# Substitutions in a minibinder against a Chloroflexota carrier domain

The target was a carrier domain-containing protein from Chloroflexota, and the sequence used may represent a single domain of it. The site spanned helices and adjoining loops, where hydrophobic side chains lay alongside a serine and several acidic residues.

Target sequence: MPSQIDQPLVEEIQALLADAMKVPIEMVTADLTFGDLPQWDSLGHMEILMRLEEKYGVEVNAETIARLVSIPEILQFLKENEHE

Starting sequence of the 94-residue minibinder: SRIVRRLERIVRRVLREYGVTAAGVDEEPDYIIARFIVSAPNVDERTRRRAERELERGLRPLKRRVRRGGRSVRLFVPILDGLLDIAILVRRAR

Predicted complex (target, then binder):
Amino acid sequence: MPSQIDQPLVEEIQALLADAMKVPIEMVTADLTFGDLPQWDSLGHMEILMRLEEKYGVEVNAETIARLVSIPEILQFLKENEHE
Amino acid sequence: SRIVRRLERIVRRVLREYGVTAAGVDEEPDYIIARFIVSAPNVDERTRRRAERELERGLRPLKRRVRRGGRSVRLFVPILDGLLDIAILVRRAR
């Protein structure tokens, strides 16, 4: 169950993904993962990572590129770094 | 474009023992992203680090050249879906 505390952040992530991939927001479901849409391919993935870097300060490297392949993984990563 | 052809040439030379496929290019006025997929039967962290080191060495002359024009080169060598999914980002330096 996505908690009520997570819902605003999930919506922010969905909006970021939709804008990065240039797709309607309704195509970005909460369980979307890399490769589920033709627009979330290798290039789209880098567009998403660059936006996560700009908006949330995510360090982009080989580990985060490989880990942040779904909204749950992105959410979990951002929650881990919110304690600052 | 010249930068993209040069990137492809460098990647194929450095990783000549692998199957390298150009996986797409996004060219915009302020950045270029070039992607290359490398397949090999046993891609693991050791392979990733070795490829990363070799690519960093091979890209060094290009990094110096584009830096003179106010651009930077960032190299990423992640493992995605069991493959090295190389991304090279050329953008205007801040």
């Amino acid at each position: 169950m996505p908690s009520q505390i997570d819902q605003p952040l999930v919506e922010e992530i969905q909006a970021l993904l939709a804008d990065a991939m240039k797709v309607p927001i309704e195509m970005v479901t909460a369980d979307l993962t890399f490769g589920d849409l033709p627009q979330w391919d290798s290039l789209g993935h880098m567009e998403i990572l660059m936006r996560l870097e700009e908006k949330y300060g995510v360090e982009v490297n080989a580990e985060t590129i490989a880990r942040l392949v779904s909204i749950p993984e992105i959410l979990q990563f951002l929650k881990e770094n919110e304690h600052e | 474009s010249r930068i993209v052809r040069r990137l492809e040439r460098i990647v194929r030379r450095v990783l000549r023992e692998y199957g390298v496929t150009a996986a797409g290019v996004d060219e915009e006025p302020d950045y270029i992203i070039a992607r290359f997929i490398v397949s090999a039967p046993n891609v693991d962290e050791r392979t990733r680090r070795r490829a990363e080191r070799e690519l960093e060495r091979g890209l060094r002359p290009l990094k110096r050249r584009v830096r003179r024009g106010g651009r930077s080169v960032r190299l990423f060598v992640p493992i995605l879906d069991g493959l090295l999914d190389i991304a090279i980002l050329v953008r205007r330096a801040r």

All structures and binding effects described here were predicted by a model, and none is an experimental observation. Each trial made one substitution in the parent, meaning the best design up to that point, and was compared with it.

## Trial 1: Arg48 to Phe

Changing binder Arg48 to Phe was computed to be strongly unfavorable. The arginine, in the binder's second helix, had rested against target Ala62. The variant could not be placed reliably on the target, so its contacts offered no explanation, and Arg48 was kept.

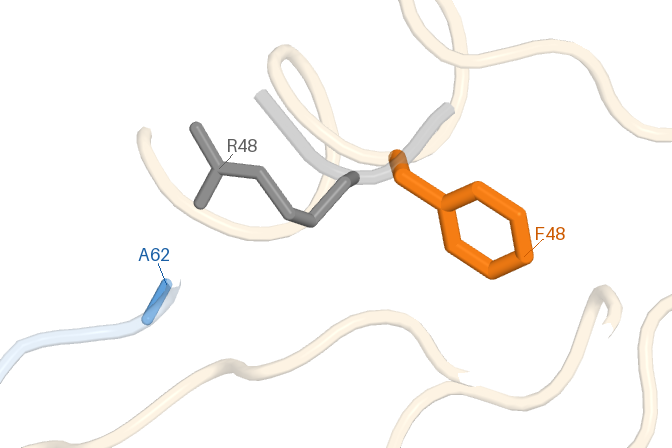
Arg48 to Phe near target Ala62, with the variant overlaid on the parent's pose, the old side chain in gray, the new one in orange and the target in blue. Each close-up shows one of several predicted models, with close polar atoms joined by dashes; a bond that most other predictions lack is treated as absent in the text.

## Trial 2: Arg48 to Tyr

With binder Arg48 changed to Tyr, predicted affinity again fell sharply. The binding arrangement was uncertain, leaving it unknown whether the contact with target Ala62 survived. Adding a hydroxyl to the ring evidently did not make it a substitute for arginine.

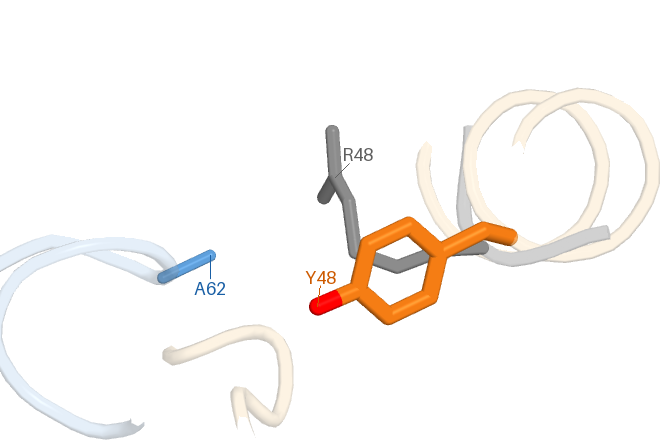
Arg48 to Tyr near target Ala62, with the variant overlaid on the parent's pose.

## Trial 3: Asp26 to Arg

Asp26 to Arg, in the binder's first strand, gave a better predicted binder. The aspartate had placed a negative charge close to target Glu47. Arginine formed a salt bridge with that glutamate and packed against both it and target Leu43. Relief of charge repulsion was a likely contributor, and the variant became the parent.

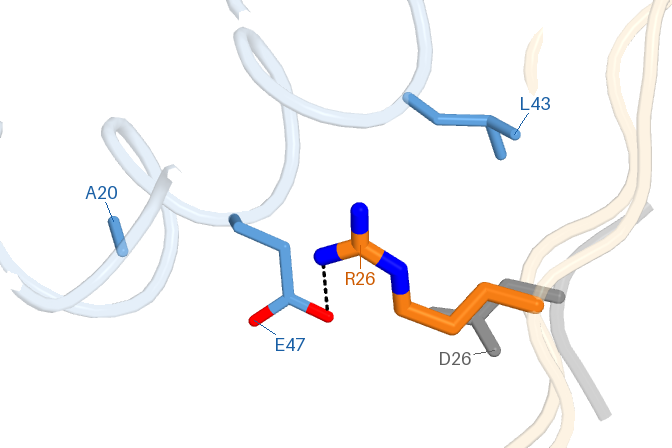
Asp26 to Arg, with target Ala20, Leu43 and Glu47.

## Trial 4: Arg35 to Gln

Predicted affinity rose greatly when Arg35, in the binder's second strand, was changed to Gln. Arginine had formed a salt bridge with target Asp41 and lain against Ser42 and Leu43. Glutamine kept the packing but lost the salt bridge, so the contacts did not explain the gain. A shorter, neutral side chain may have been easier to accommodate there. Gln35 was carried forward with Arg26.

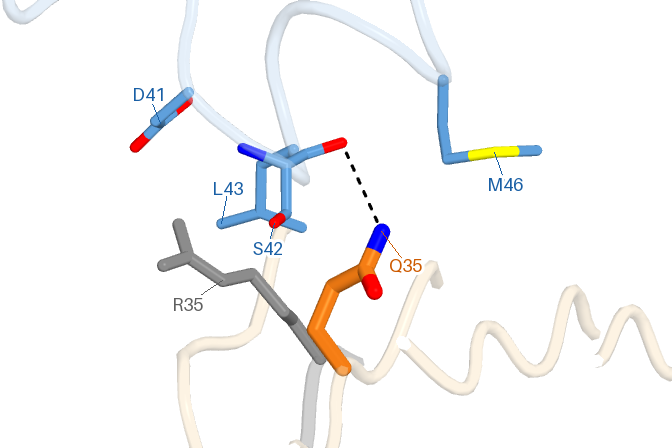
Arg35 to Gln, with target Asp41, Ser42, Leu43 and Met46.

## Trial 5: Pro78 to Ile

Pro78 to Ile, in the binder's fourth strand, produced a poorer predicted binder. Proline had sat against target Ala62 and Ile65, whereas isoleucine met target Phe34 in a shifted pose.

Binder Gln35 exchanged packing on target Ser42 for a hydrogen bond to Asp41, and binder Ile33 reached target Glu47. However, binder Arg74 lost its salt bridge to target Glu53, binder Phe76 left target Val60, and binder Arg26 approached the like charge of target Arg51. The rearrangement apparently cost more than it returned, and Pro78 stayed.

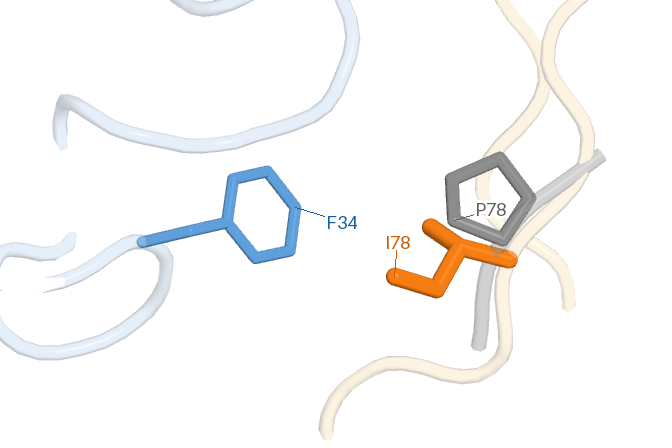
Pro78 to Ile near target Phe34, with the parent overlaid on the new pose.

## Trial 6: Pro78 to Ser

Changing binder Pro78 to Ser was computed to be highly unfavorable. Serine still touched target Ala62 and Ile65, but binder Phe76 and Leu80 lost their respective contacts with target Asn61 and Ala66. Since both a hydrophobic and a polar replacement fared worse, the proline ring may have held this stretch of backbone in a shape that positioned its neighbors.

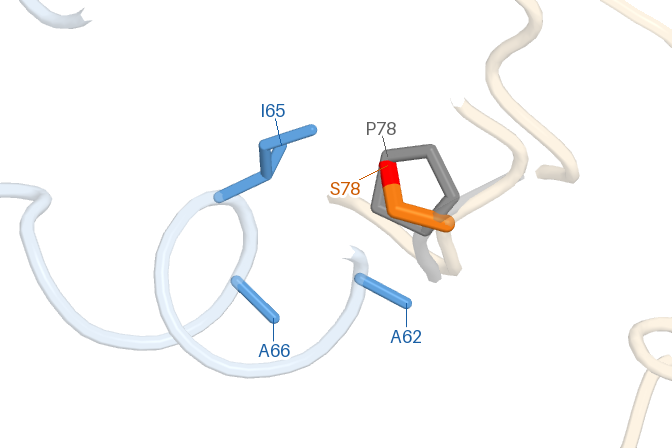
Pro78 to Ser, with target Ala62, Ile65 and Ala66.

## Trial 7: Tyr18 to Glu

Tyr18 to Glu, in a binder loop, left predicted affinity essentially unchanged. Neither residue made a consistent contact with the target, which probably explained why so different a side chain was tolerated. The parent was retained.

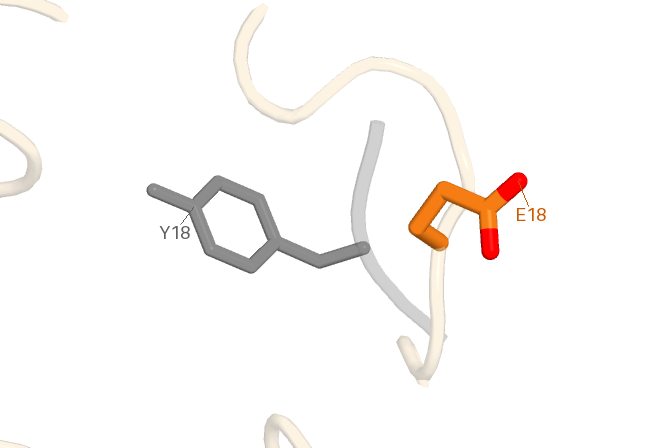
Tyr18 to Glu, with no target residue near enough to be drawn.

## Trial 8: Phe76 to Val

Predicted affinity fell steeply with Phe76 to Val in the binder's third strand. The ring had spanned target Met46, Val60, Asn61 and Ile65, while valine reached only Asn61 and Ile65. Binder Leu80 also came away from target Ala66. Although hydrophobic, valine seemed too small to cover this surface, and it was discarded.

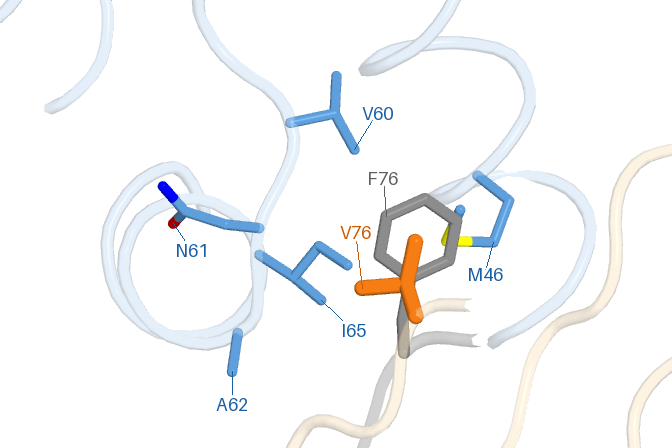
Phe76 to Val, with target Met46, Val60, Asn61, Ala62 and Ile65.

## Trial 9: Arg26 to Val

Changing binder Arg26 to Val was computed to be about neutral. Valine stayed against target Leu43 but gave up both the packing and the salt bridge with Glu47. This suggested that the earlier gain at this position owed more to removing aspartate than to forming an ion pair. The parent kept Arg26.

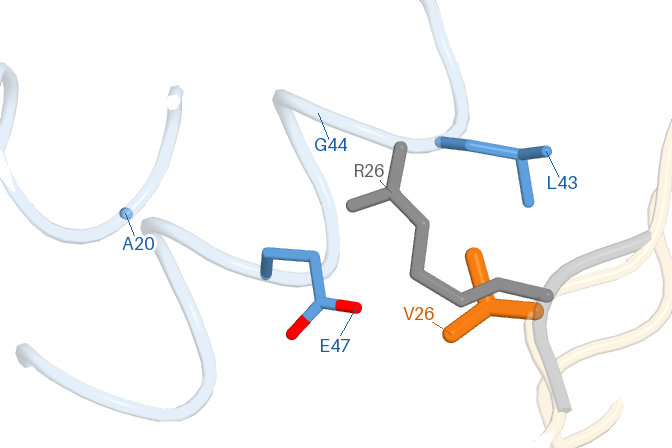
Arg26 to Val, with target Ala20, Leu43, Gly44 and Glu47.

## Trial 10: Arg74 to Lys

Arg74 to Lys, in the binder's third strand, made little difference to predicted affinity and was not adopted. Arginine had formed a salt bridge with target Glu53, while lysine, despite having the same charge, found no stable partner. That salt bridge therefore appeared to contribute little.

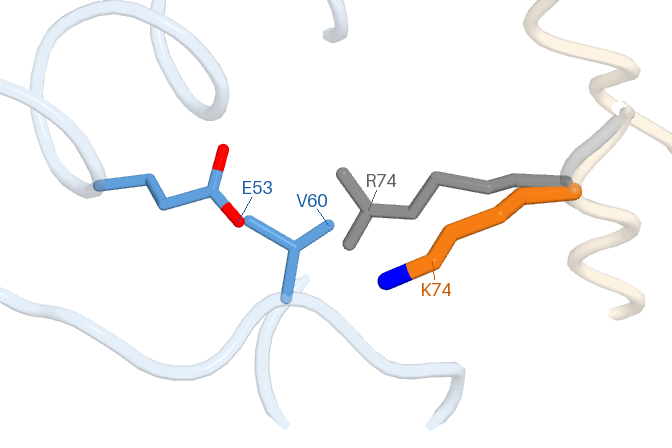
Arg74 to Lys, with target Glu53 and Val60.

## Trial 11: Val25 to Phe

Val25 to Phe, in the binder's first strand, gave a predicted binder comparable to the parent. Both side chains only grazed target Leu43, although binder Ile33 gained a contact with target Glu47. The larger ring seemingly found little extra surface to cover, and Val25 remained.

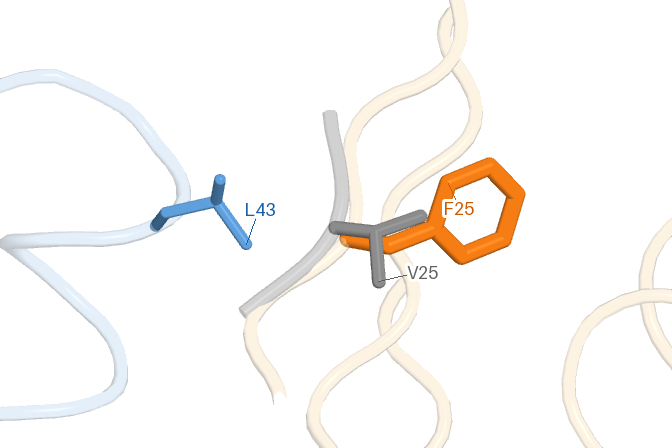
Val25 to Phe, with target Leu43.

## Trial 12: Arg26 to Tyr

Predicted affinity fell when binder Arg26 was changed to Tyr. Tyrosine still lay against target Leu43 but no longer engaged Glu47, and binder Tyr31 also lost its packing on that glutamate. Because valine had shed the salt bridge without evident cost, disturbance of Tyr31 by the bulky ring was the more plausible cause. The substitution was dropped.

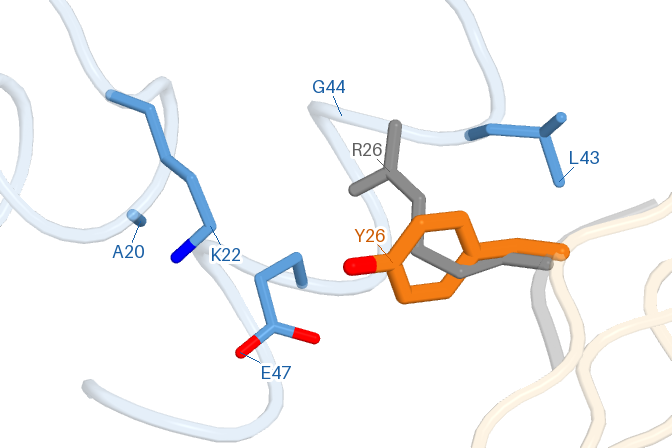
Arg26 to Tyr, with target Ala20, Lys22, Leu43, Gly44 and Glu47.

## Trial 13: Arg26 to Ile

With binder Arg26 changed to Ile, predicted affinity held roughly steady. Isoleucine packed against target Leu43 and Glu47, as arginine had, but could form no salt bridge. This supported the inference that a positive charge was optional here. The parent was unchanged.

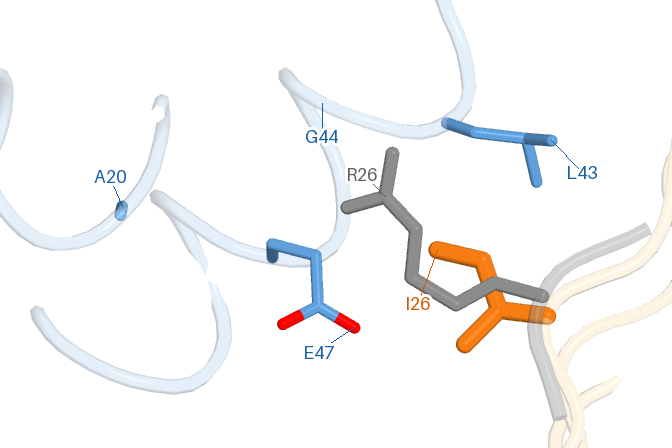
Arg26 to Ile, with target Ala20, Leu43, Gly44 and Glu47.

## Trial 14: Arg48 to Tyr

Binder Arg48 to Tyr, now tested alongside Arg26 and Gln35, gave a much poorer predicted binder and was not kept. Tyrosine preserved the contact with target Ala62, but binder Leu80 lost its contact with target Ala66. So small a change did not clearly account for so large a loss. An aromatic ring may have disturbed the binder's own structure around this helix.

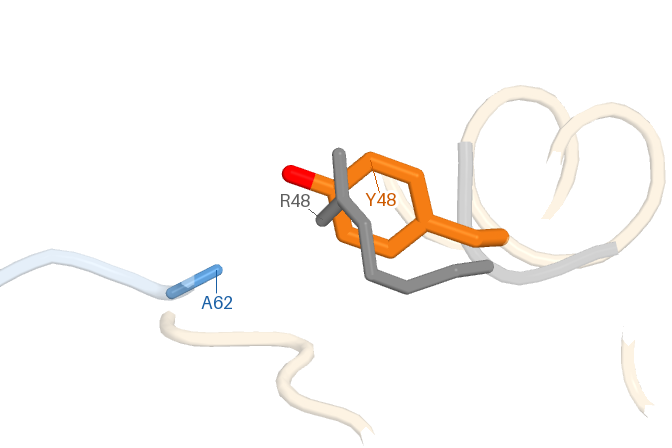
Arg48 to Tyr, with target Ala62.

## Trial 15: Gly24 to Asn

Gly24 to Asn, in the binder's first strand, was computed to be favorable. Like glycine, asparagine only brushed target Leu43, but the binder shifted on the target. Binder Gln35 gained a hydrogen bond to target Asp41 and lost its packing on Ser42. Binder Arg74 traded its salt bridge with target Glu53 for a hydrogen bond to the backbone of Val60. Binder Ile33 met target Glu47, while binder Phe76 left target Met46.

The benefit thus seemed indirect, arising from the new pose more than from any contact of the asparagine. This variant became the parent.

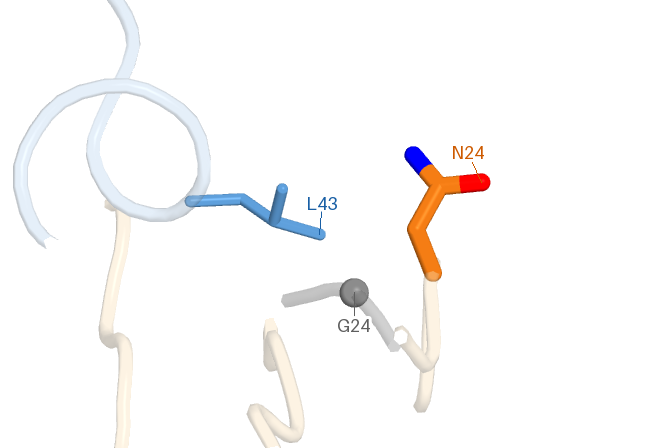
Gly24 to Asn, with target Leu43.

## Trial 16: Asp85 to Tyr

Predicted affinity fell sharply with Asp85 to Tyr in the binder's fifth strand. Although close to the like charge of target Asp41, the aspartate had held target Ser42 through packing and through hydrogen bonds involving the side chains and backbones of both residues. Tyrosine kept only the packing.

The pose also shifted, undoing the contacts gained in the previous trial. Binder Asn24 and Ile33 instead settled against target Leu43 and Met50, respectively, and binder Gln35 hydrogen-bonded to the backbone of target Ser42. These contacts apparently could not replace the lost polar network, and Asp85 was retained.

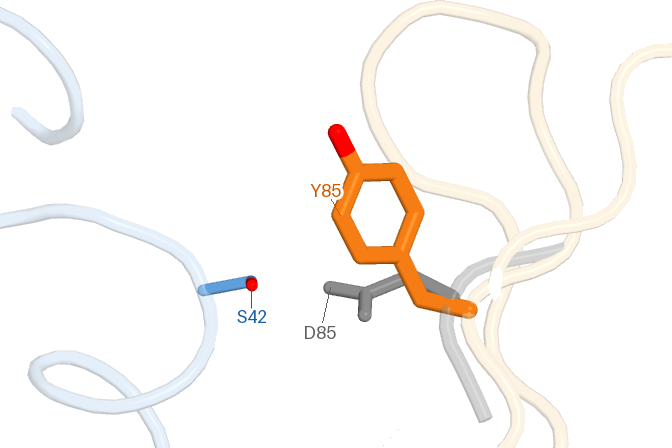
Asp85 to Tyr near target Ser42, with the parent overlaid on the new pose.

## Final design: Gly24 to Asn, Asp26 to Arg and Arg35 to Gln

The best design carried these three substitutions. It was a far better predicted binder than the starting design, and its interface was modelled with confidence.

Final sequence: SRIVRRLERIVRRVLREYGVTAANVREEPDYIIAQFIVSAPNVDERTRRRAERELERGLRPLKRRVRRGGRSVRLFVPILDGLLDIAILVRRAR

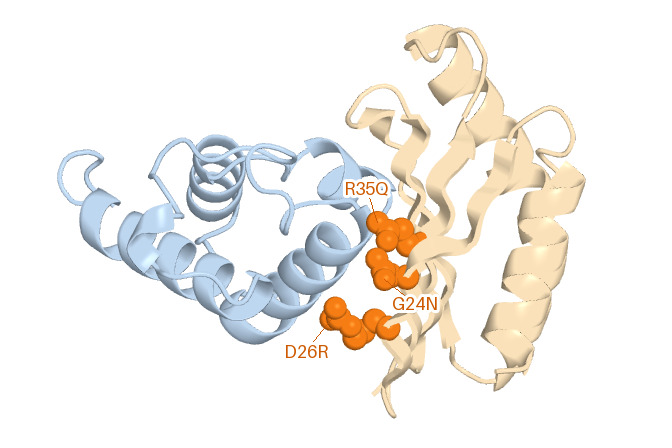
The whole final complex, with the target in pale blue, the binder in pale orange and the side chains that differ from the start as orange spheres.

## What the predictions favored against this target

In the final model, the binder's strands carried the interface. Binder Ile33, Ala87 and Leu89 together covered target Leu43, Met46 and Met50, while binder Phe76, Pro78 and Leu80 gathered around target Phe34. Binder Gln35 and Asp85 hydrogen-bonded to target Ser42, binder Arg26 and Tyr31 engaged target Glu47, and binder Arg91 paired with target Glu53. Binder positions 31, 33, 80, 87, 89 and 91 were never varied, so their roles rested on contacts alone.

Within the binder, the predictions favored a large hydrophobic ring over valine at 76, proline at 78, a compact hydrogen-bonding aspartate over tyrosine at 85, and neutral glutamine over arginine at 35. Position 26 accepted arginine or a branched aliphatic residue, and asparagine at 24 helped, probably indirectly. The substitutions tried at 18, 25 and 74 mattered little.

The predictions argued against aspartate or tyrosine at 26, beside target Glu47, and against aromatic residues at 48. Overall, they favored preserving hydrophobic coverage and the hydrogen bonds around target Ser42 over keeping individual salt bridges.